# Fitting a minibinder to a curlin-associated protein

A flat sheet is an awkward thing to grip. This site on a curlin-associated protein is built from beta strands rich in valine, isoleucine, alanine and glycine, with several arginines and an aspartate around the rim. A binder has to cover that greasy surface while accommodating charged groups and backbone atoms that would otherwise bond with water.

The target sequence: MTKAYHIKTAALALLIGVGAASTSFADSNRVSISQFGRDHSIGASQGGQYNRLNVFQRGHSNLSIHTQDGRRNSVSVEQSGRMNDAVTGQIGRNNRSVTGQSGRYNNSVTTQSGRCNIAGVAQFGRNNTADVDQAGKCNAVGVIQTGNGNHATSRQSGRGNVSVIVQD

The starting binder, 70 residues long, meets it with two helices, a connecting loop and a tail: MTVEEFFEKGKEIVAKLEEVPDEDSKEFQELQDKFEKLHPQAAKDFKKEAEENKANGIHRKKLRTLLVQN

A model of the two together, with the target as the first chain:
């Protein structure tokens, strides 16, 4: 059984840097990782302040790679099953991403740049692919895939755009 | 929850977010949390519907995309 890990990345980065070089709010970044099962992989990078990353993995061979650069960006990922891949990139501030994968061989890529962009991806089943790209201000997208072999792509640019994709 | 209801709730949240001037405020964060909770709940509803349709011998393919441009 794998224990959950809670890391305040900003505090660690501050201490490693120069010990006294920065009193910035970099120690306010938060990471919570829970891995249950075997052969899971997580890569994460948080630059900036007040970014939050929460990853929960259960089963085996699930992969998560998440990059946050900016302020008050949030990633929440839950993977259950096996061979599910989730990749998230956030640049800017107040971008939010929620990804849930249940099953196997599901693939999710979410890219958010700007401010206040909100993305949700939920994949149930197998071999579902979602590719979400948001650029701008306060764009929202929800992707829900409940069958097998579904493929969804959403690209939003501008402000206040809302899109919902449901496939089964 | 229907796809139309999910879409309308998403639009409402986005509209309210655009009305809050302080993006560091608790009000702004609570609106973002509202969407973060809405999507998984909708996903559970659609998963249950798909399972019930399959159990009843109903097989359908549907794609619903509702887009608002500003």
């Amino acid at each position: 059984m794998t224990k959950a890990y809670h890391i305040k990345t900003a505090a660690l980065a501050l201490l490693i840097g120069v010990g006294a070089a920065s009193t910035s709010f970099a120690d306010s970044n938060r990471v919570s990782i829970s891995q249950f099962g075997r052969d899971h992989s997580i890569g994460a990078s948080q630059g900036g302040q007040y970014n939050r990353l929460n990853v929960f993995q259960r089963g085996h061979s699930n992969l998560s790679i998440h990059t946050q650069d900016g302020r008050r960006n949030s990633v929440s990922v839950e993977q259950s099953g096996r061979m599910n891949d989730a990749v998230t990139g956030q640049i800017g501030r107040n971008n939010r991403s929620v990804t849930g994968q249940s099953g196997r061989y599901n693939n999710s890529v979410t890219t958010q740049s700007g401010r206040c962009n909100i993305a949700g991806v939920a994949q149930f089943g197998r071999n579902n692919t979602a590719d979400v790209d948001q650029a701008g201000k306060c764009n929202a997208v929800g992707v829900i895939q409940t069958g097998n072999g579904n493929h969804a792509t959403s690209r939003q640019s501008g402000r206040g755009n809302v899109s919902v994709i449901v496939q089964d | 929850m229907t796809v139309e209801e999910f879409f309308e709730k998403g639009k409402e949240i986005v509209a309210k977010l655009e009305e809050v001037p302080d993006e560091d405020s608790k009000e702004f964060q609570e609106l973002q949390d509202k969407f973060e909770k809405l999507h998984p709940q909708a996903a559970k509803d659609f998963k249950k519907e798909a399972e019930e349709n399959k159990a009843n011998g109903i097989h359908r393919k549907k794609l619903r995309t509702l887009l608002v441009q500003n």

Each trial makes one change to the baseline, meaning the best design so far. All structures and effects on binding here are computed, so treat them as plausible estimates and not as measurements.

## 1. What does arginine do at position 66 in the tail?

With L66R, predicted binding is much stronger. The leucine only grazes target V162, S163 and V164. The arginine rests against target V166, forms a backbone hydrogen bond with it, and makes a salt bridge to target D168.

Its neighbours adjust too: binder R64 gains a backbone bond to target D168, while binder V68 loses its bond to target V162. The tail seems to shift along the target's strand, so the gain may come from the new pairing as well as the new charge. L66R joins the baseline.

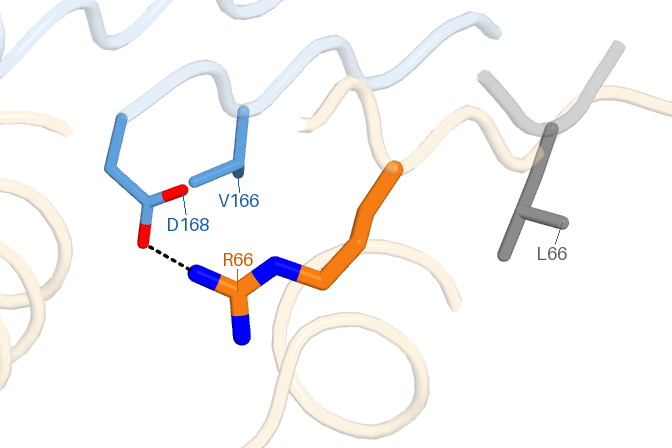
L66R beside target V166 and D168, with the old binder overlaid on the new pose, the old side chain in gray, the new one in orange and target residues in blue. Each close-up shows one of several predicted models, with close polar atoms joined by dashes; the text counts only contacts that most of the models share.

## 2. How does methionine compare with phenylalanine at position 7?

F7M is predicted to impair binding. Both side chains reach from the first helix to target V162 and V164. Elsewhere, binder K11 picks up a contact with target V162, and binder E36 stops packing against target R96. These small shifts give no clear explanation, though a rigid ring may cover the two valines better than a flexible chain. F7 stays.

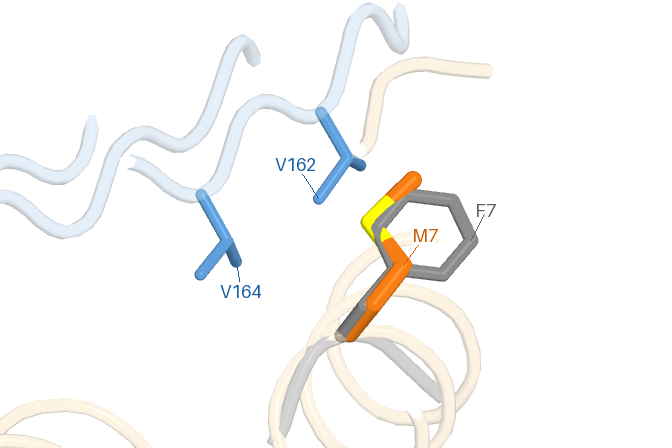
F7M next to target V162 and V164.

## 3. What happens when leucine 63 becomes threonine?

Predicted binding is improved by L63T. This loop residue, just ahead of the tail's strand, touches target N150 both before and after, so the contacts alone do not account for the gain. A polar side chain may simply be more at home than leucine beside an asparagine. The baseline now carries L63T+L66R.

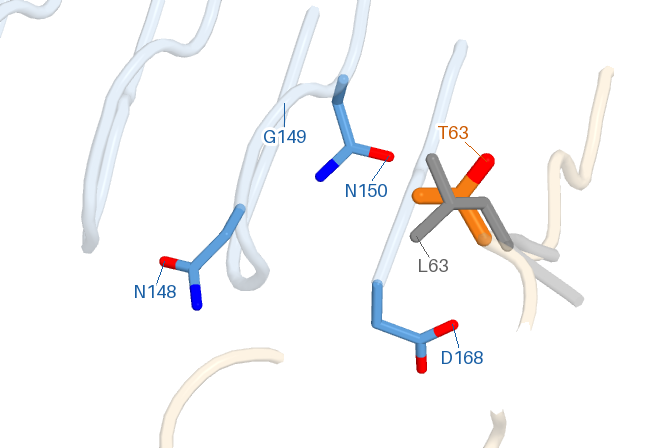
L63T with target N148, G149, N150 and D168.

## 4. Does an extra carbon matter at position 68?

V68L leaves predicted binding about the same. In the baseline, this strand residue makes a backbone hydrogen bond to target V164, and leucine keeps it. Either amino acid supplies the same backbone atoms, which probably explains the tolerance. The baseline keeps valine.

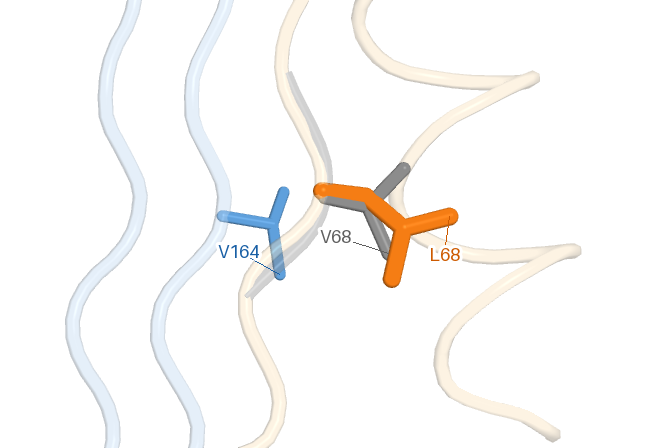
V68L alongside target V164.

## 5. What about histidine at position 63?

Predicted binding is essentially unchanged with T63H. Histidine keeps threonine's contact with target N150 and adds hydrogen bonds to that residue and to the backbone of target N148. Such bonds may do little more than replace bonds to water. The tie fits the idea that this position prefers a polar residue to leucine, and T63 remains.

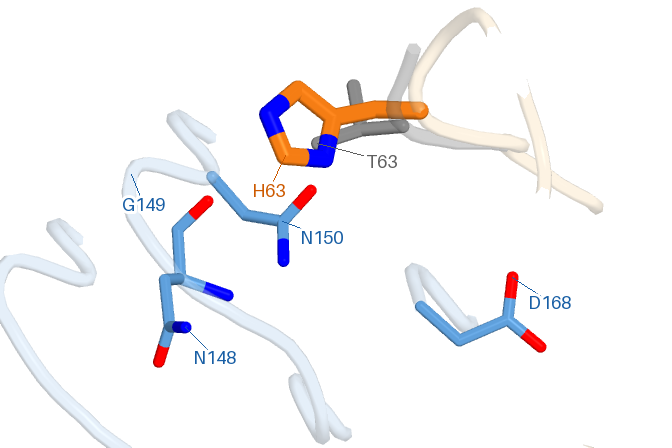
T63H among target N148, G149, N150 and D168.

## 6. What follows from putting aspartate at position 6?

F6D makes predicted binding much weaker. The phenylalanine, on the first helix, lies across target G142, I144 and V164. With aspartate, the binder can no longer be placed reliably, so there are no new contacts to read. A short, charged side chain would presumably leave this nonpolar patch uncovered and be costly to bury. F6 is retained.

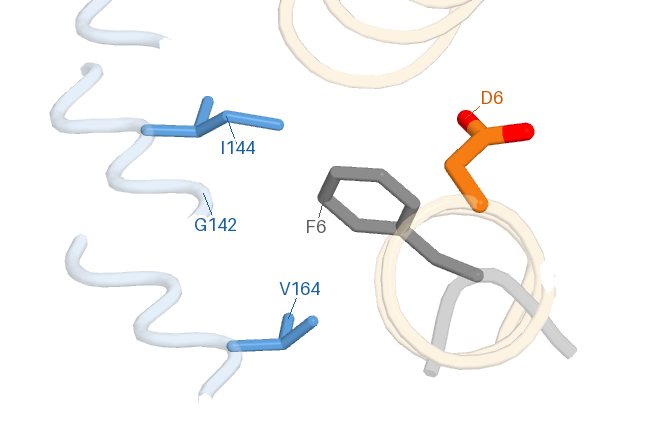
F6D overlaid on the baseline pose, with target G142, I144 and V164.

## 7. How does tyrosine fare in place of glutamate 49?

Predicted binding is sharply reduced by E49Y. The glutamate, on the second helix, sits close to target D168, so removing one of two neighbouring negative charges might look helpful. Yet tyrosine finds no lasting partner on the target, and binder R66 loses its packing against target V166. That loss may contribute, but the contacts do not explain so large a drop. The baseline holds on to E49.

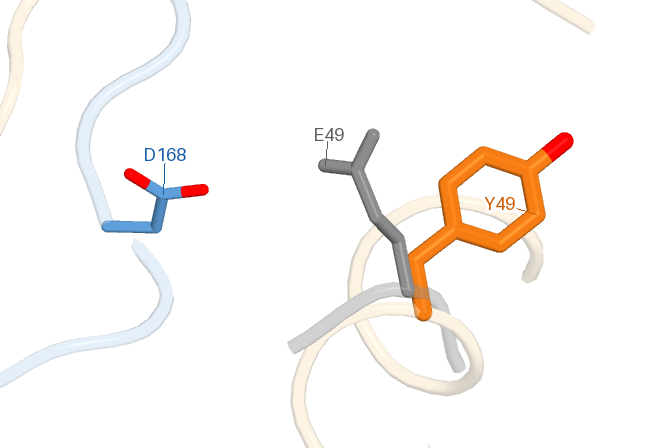
E49Y and target D168.

## 8. What if glutamine 32 becomes glutamate?

Q32E is predicted to impair binding severely. From the second helix, the glutamine hydrogen bonds to the backbone of target N94 and leans on target R96. The glutamate variant has no dependable binding pose.

An acid near an arginine sounds attractive, but glutamine's amide can donate a hydrogen bond and a carboxylate cannot. Losing that donor is a plausible cause, and Q32 stays.

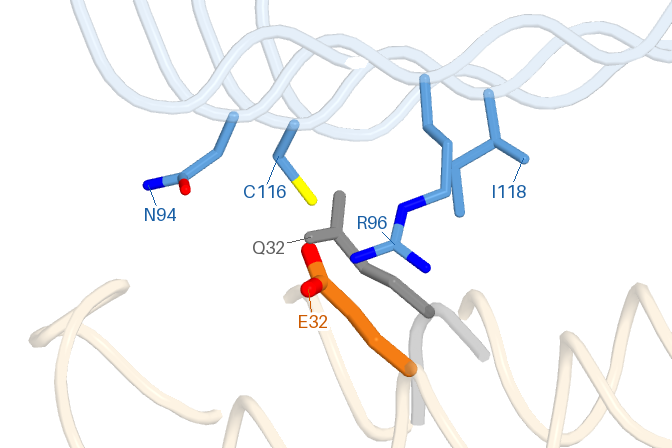
Q32E superimposed on the baseline pose, with target N94, R96, C116 and I118.

## 9. How does valine compare with leucine at position 17?

With L17V, predicted binding is far weaker. The leucine extends from the first helix to target C116, while the valine variant's position on the target is uncertain. Valine is also hydrophobic, but it is shorter and less comfortable in a helix, and either property could matter. Leucine keeps its place.

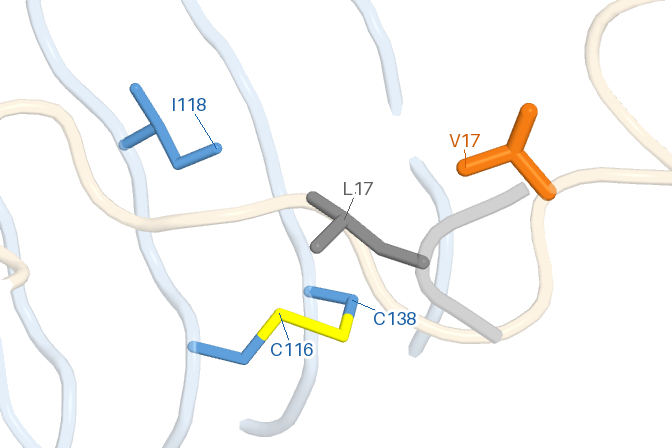
L17V laid over the baseline pose, with target C116, I118 and C138.

## 10. What does a side chain do at glycine 10?

G10V is predicted to improve binding. The glycine in the first helix hardly reaches target V162, whereas valine packs against it. Binder F35 also gains contacts with target A119 and G120, although a few others disappear, including that of binder F6 with target G142. The likely benefit is that valine fills a gap between nonpolar surfaces. The baseline becomes G10V+L63T+L66R.

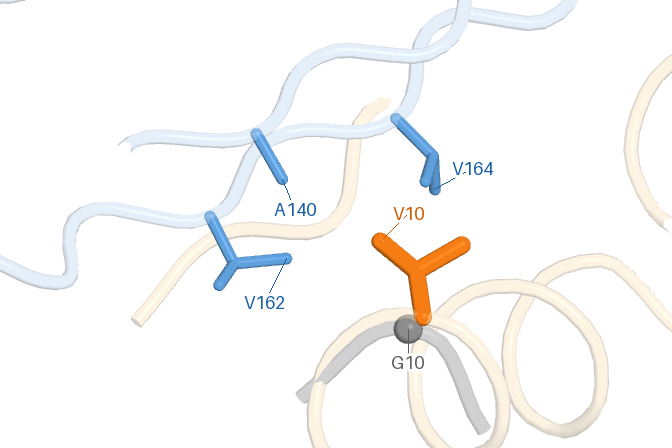
G10V facing target A140, V162 and V164.

## 11. What happens with methionine at position 28?

F28M has little effect on predicted binding. Methionine, on the second helix, touches target N94 and C116 just as phenylalanine does. Nearby, binder E23 and Q29 each gain a hydrogen bond to target N94, with no net advantage. Unlike position 7, this spot seems content with nonpolar bulk whether or not it is aromatic. The baseline continues with F28.

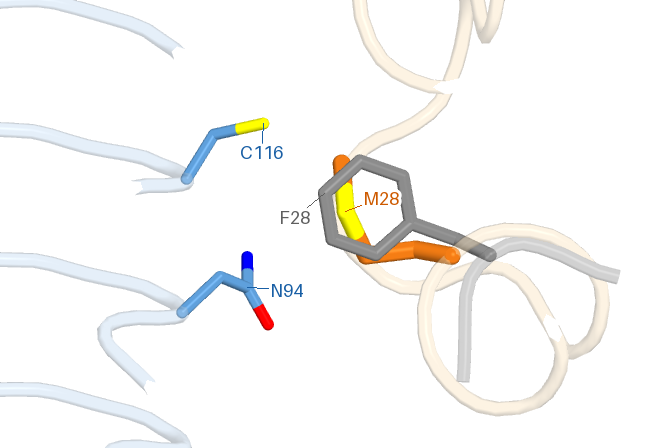
F28M beside target N94 and C116.

## 12. What if glutamate 36 is cut back to glycine?

Predicted binding holds roughly steady with E36G. This glutamate on the second helix makes salt bridges to target R52 and R96, hydrogen bonds to target S76 and touches target V98. Glycine gives up nearly all of that. Perhaps the attraction only just repays the cost of stripping water from the charges and holding them still. E36 remains in the baseline.

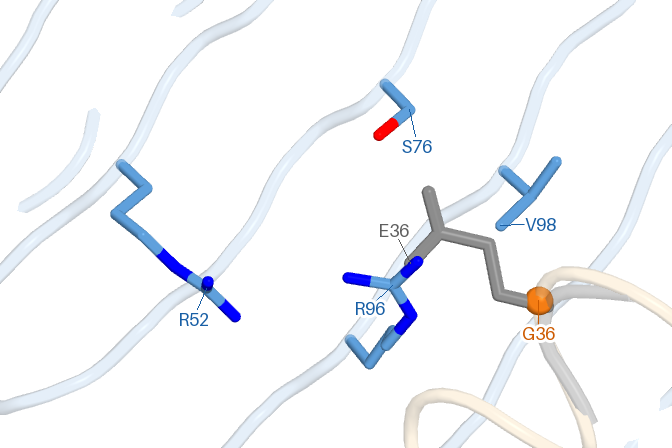
E36G with target R52, S76, R96 and V98.

## 13. Does a hydroxyl group matter at position 14?

V14T leaves predicted binding much as it was. The valine on the first helix touches target C138 and V162, while threonine touches target A140 and V162. The two side chains have nearly the same shape, which may be enough here to preserve the packing. Valine is kept.

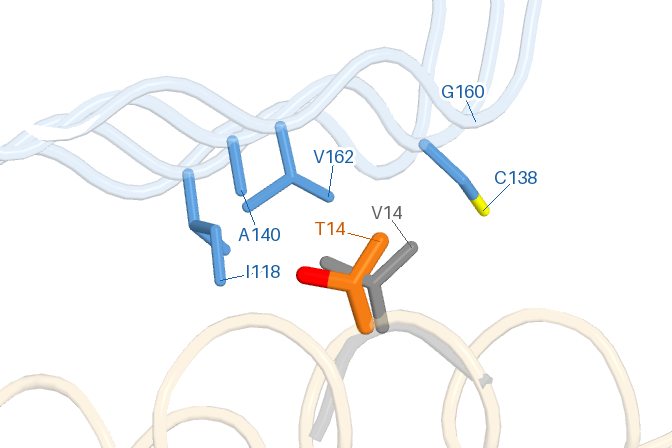
V14T amid target I118, C138, A140, G160 and V162.

## 14. How does phenylalanine compare with histidine at position 39?

After H39F, predicted binding is about unchanged. The histidine on the second helix lies over target G120, V121, A122 and G142, and hydrogen bonds to the backbone of target G120 and V143. Phenylalanine loses those bonds but covers the same four residues and adds target I144. Either the flat ring is what counts, or the extra packing offsets the lost bonds. H39 stays.

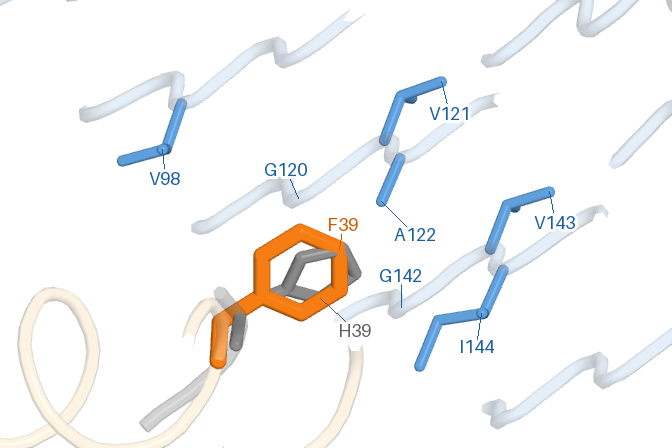
H39F over target V98, G120, V121, A122, G142, V143 and I144.

## 15. What does an aromatic ring do at position 47?

K47F makes no clear difference to predicted binding. The lysine on the second helix already rests against target F124, and phenylalanine keeps that contact while also reaching target T146. Lysine's long carbon chain may provide all the packing this spot rewards. The baseline retains K47.

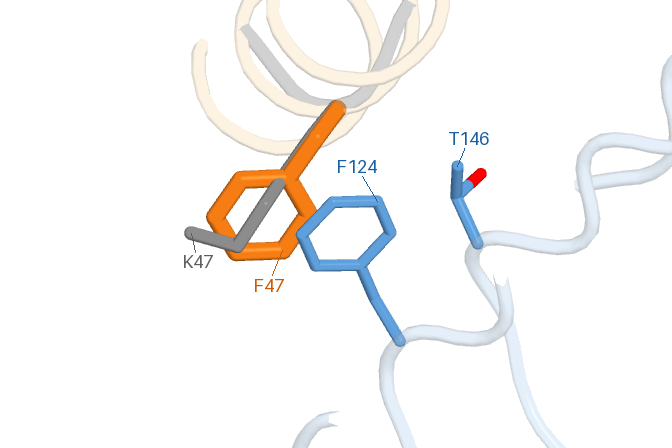
K47F near target F124 and T146.

## 16. What happens when glutamine 69 becomes serine?

Predicted binding is similar with Q69S. Both residues touch target S163 from the tail's strand, which suggests that glutamine's extra length adds little. The change is not carried forward.

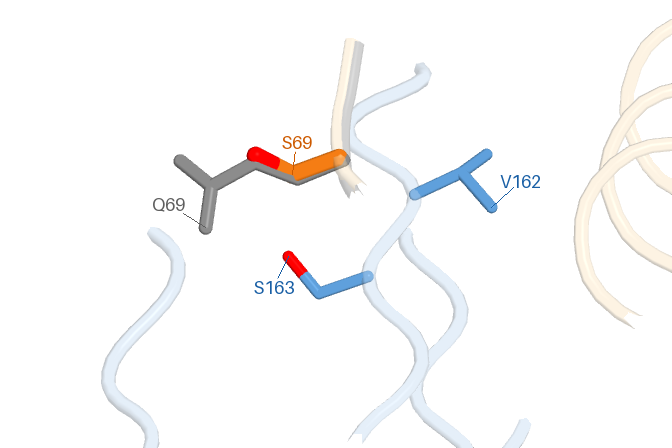
Q69S next to target V162 and S163.

## 17. Does the charge at position 24 matter?

D24S is predicted to leave binding about level. The aspartate, in the loop between the helices, forms salt bridges with target R71 and R72. Serine loses both but still touches R72. As at position 36, competition from water may make these charge pairs worth less than they appear. D24 stays.

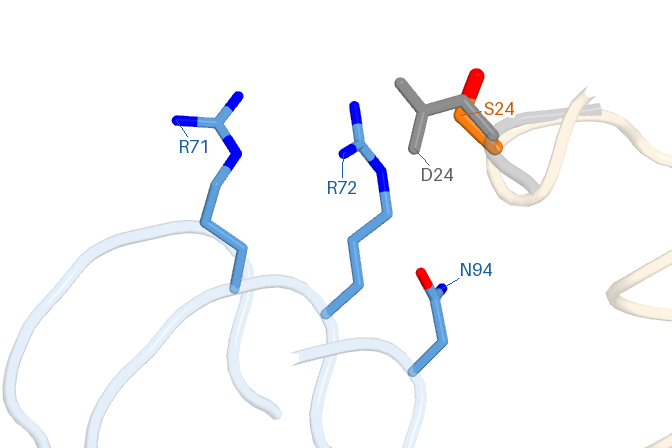
D24S with target R71, R72 and N94.

## What the predictions favor

The highest-ranked design is G10V+L63T+L66R, whose predicted binding is much stronger than that of the start and whose interface is modelled with confidence.

Its sequence: MTVEEFFEKVKEIVAKLEEVPDEDSKEFQELQDKFEKLHPQAAKDFKKEAEENKANGIHRKKTRTRLVQN

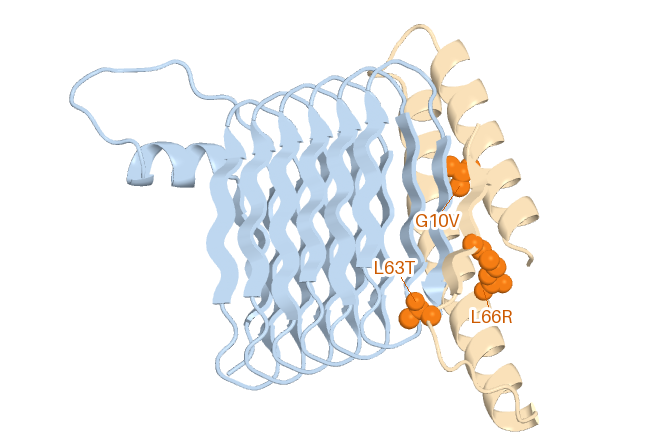
The whole final complex, with the target in pale blue, the binder in pale orange and the side chains of G10V+L63T+L66R as orange spheres.

The predictions favor close nonpolar cover of the target's sheet. On the binder's first helix, that means phenylalanines at 6 and 7, a valine at 10 to meet target V162, and a leucine at 17 to reach target C116. They also favor a tail that pairs backbone to backbone with the target's last strand, with arginine at 66 facing target D168 and a polar residue, threonine or histidine, at 63. On the second helix they prefer glutamine's neutral amide at 32 and, for unclear reasons, glutamate over tyrosine at 49.

Binder positions 14, 28, 39, 47, 68 and 69 each accept the one alternative tried. The salt bridges from 24 and 36 appear dispensable, at least one position at a time. The things to avoid are putting charge on the hydrophobic patch, trading the first helix's large nonpolar side chains for shorter or more flexible ones, and giving up a hydrogen bond donor just to place an acid near an arginine.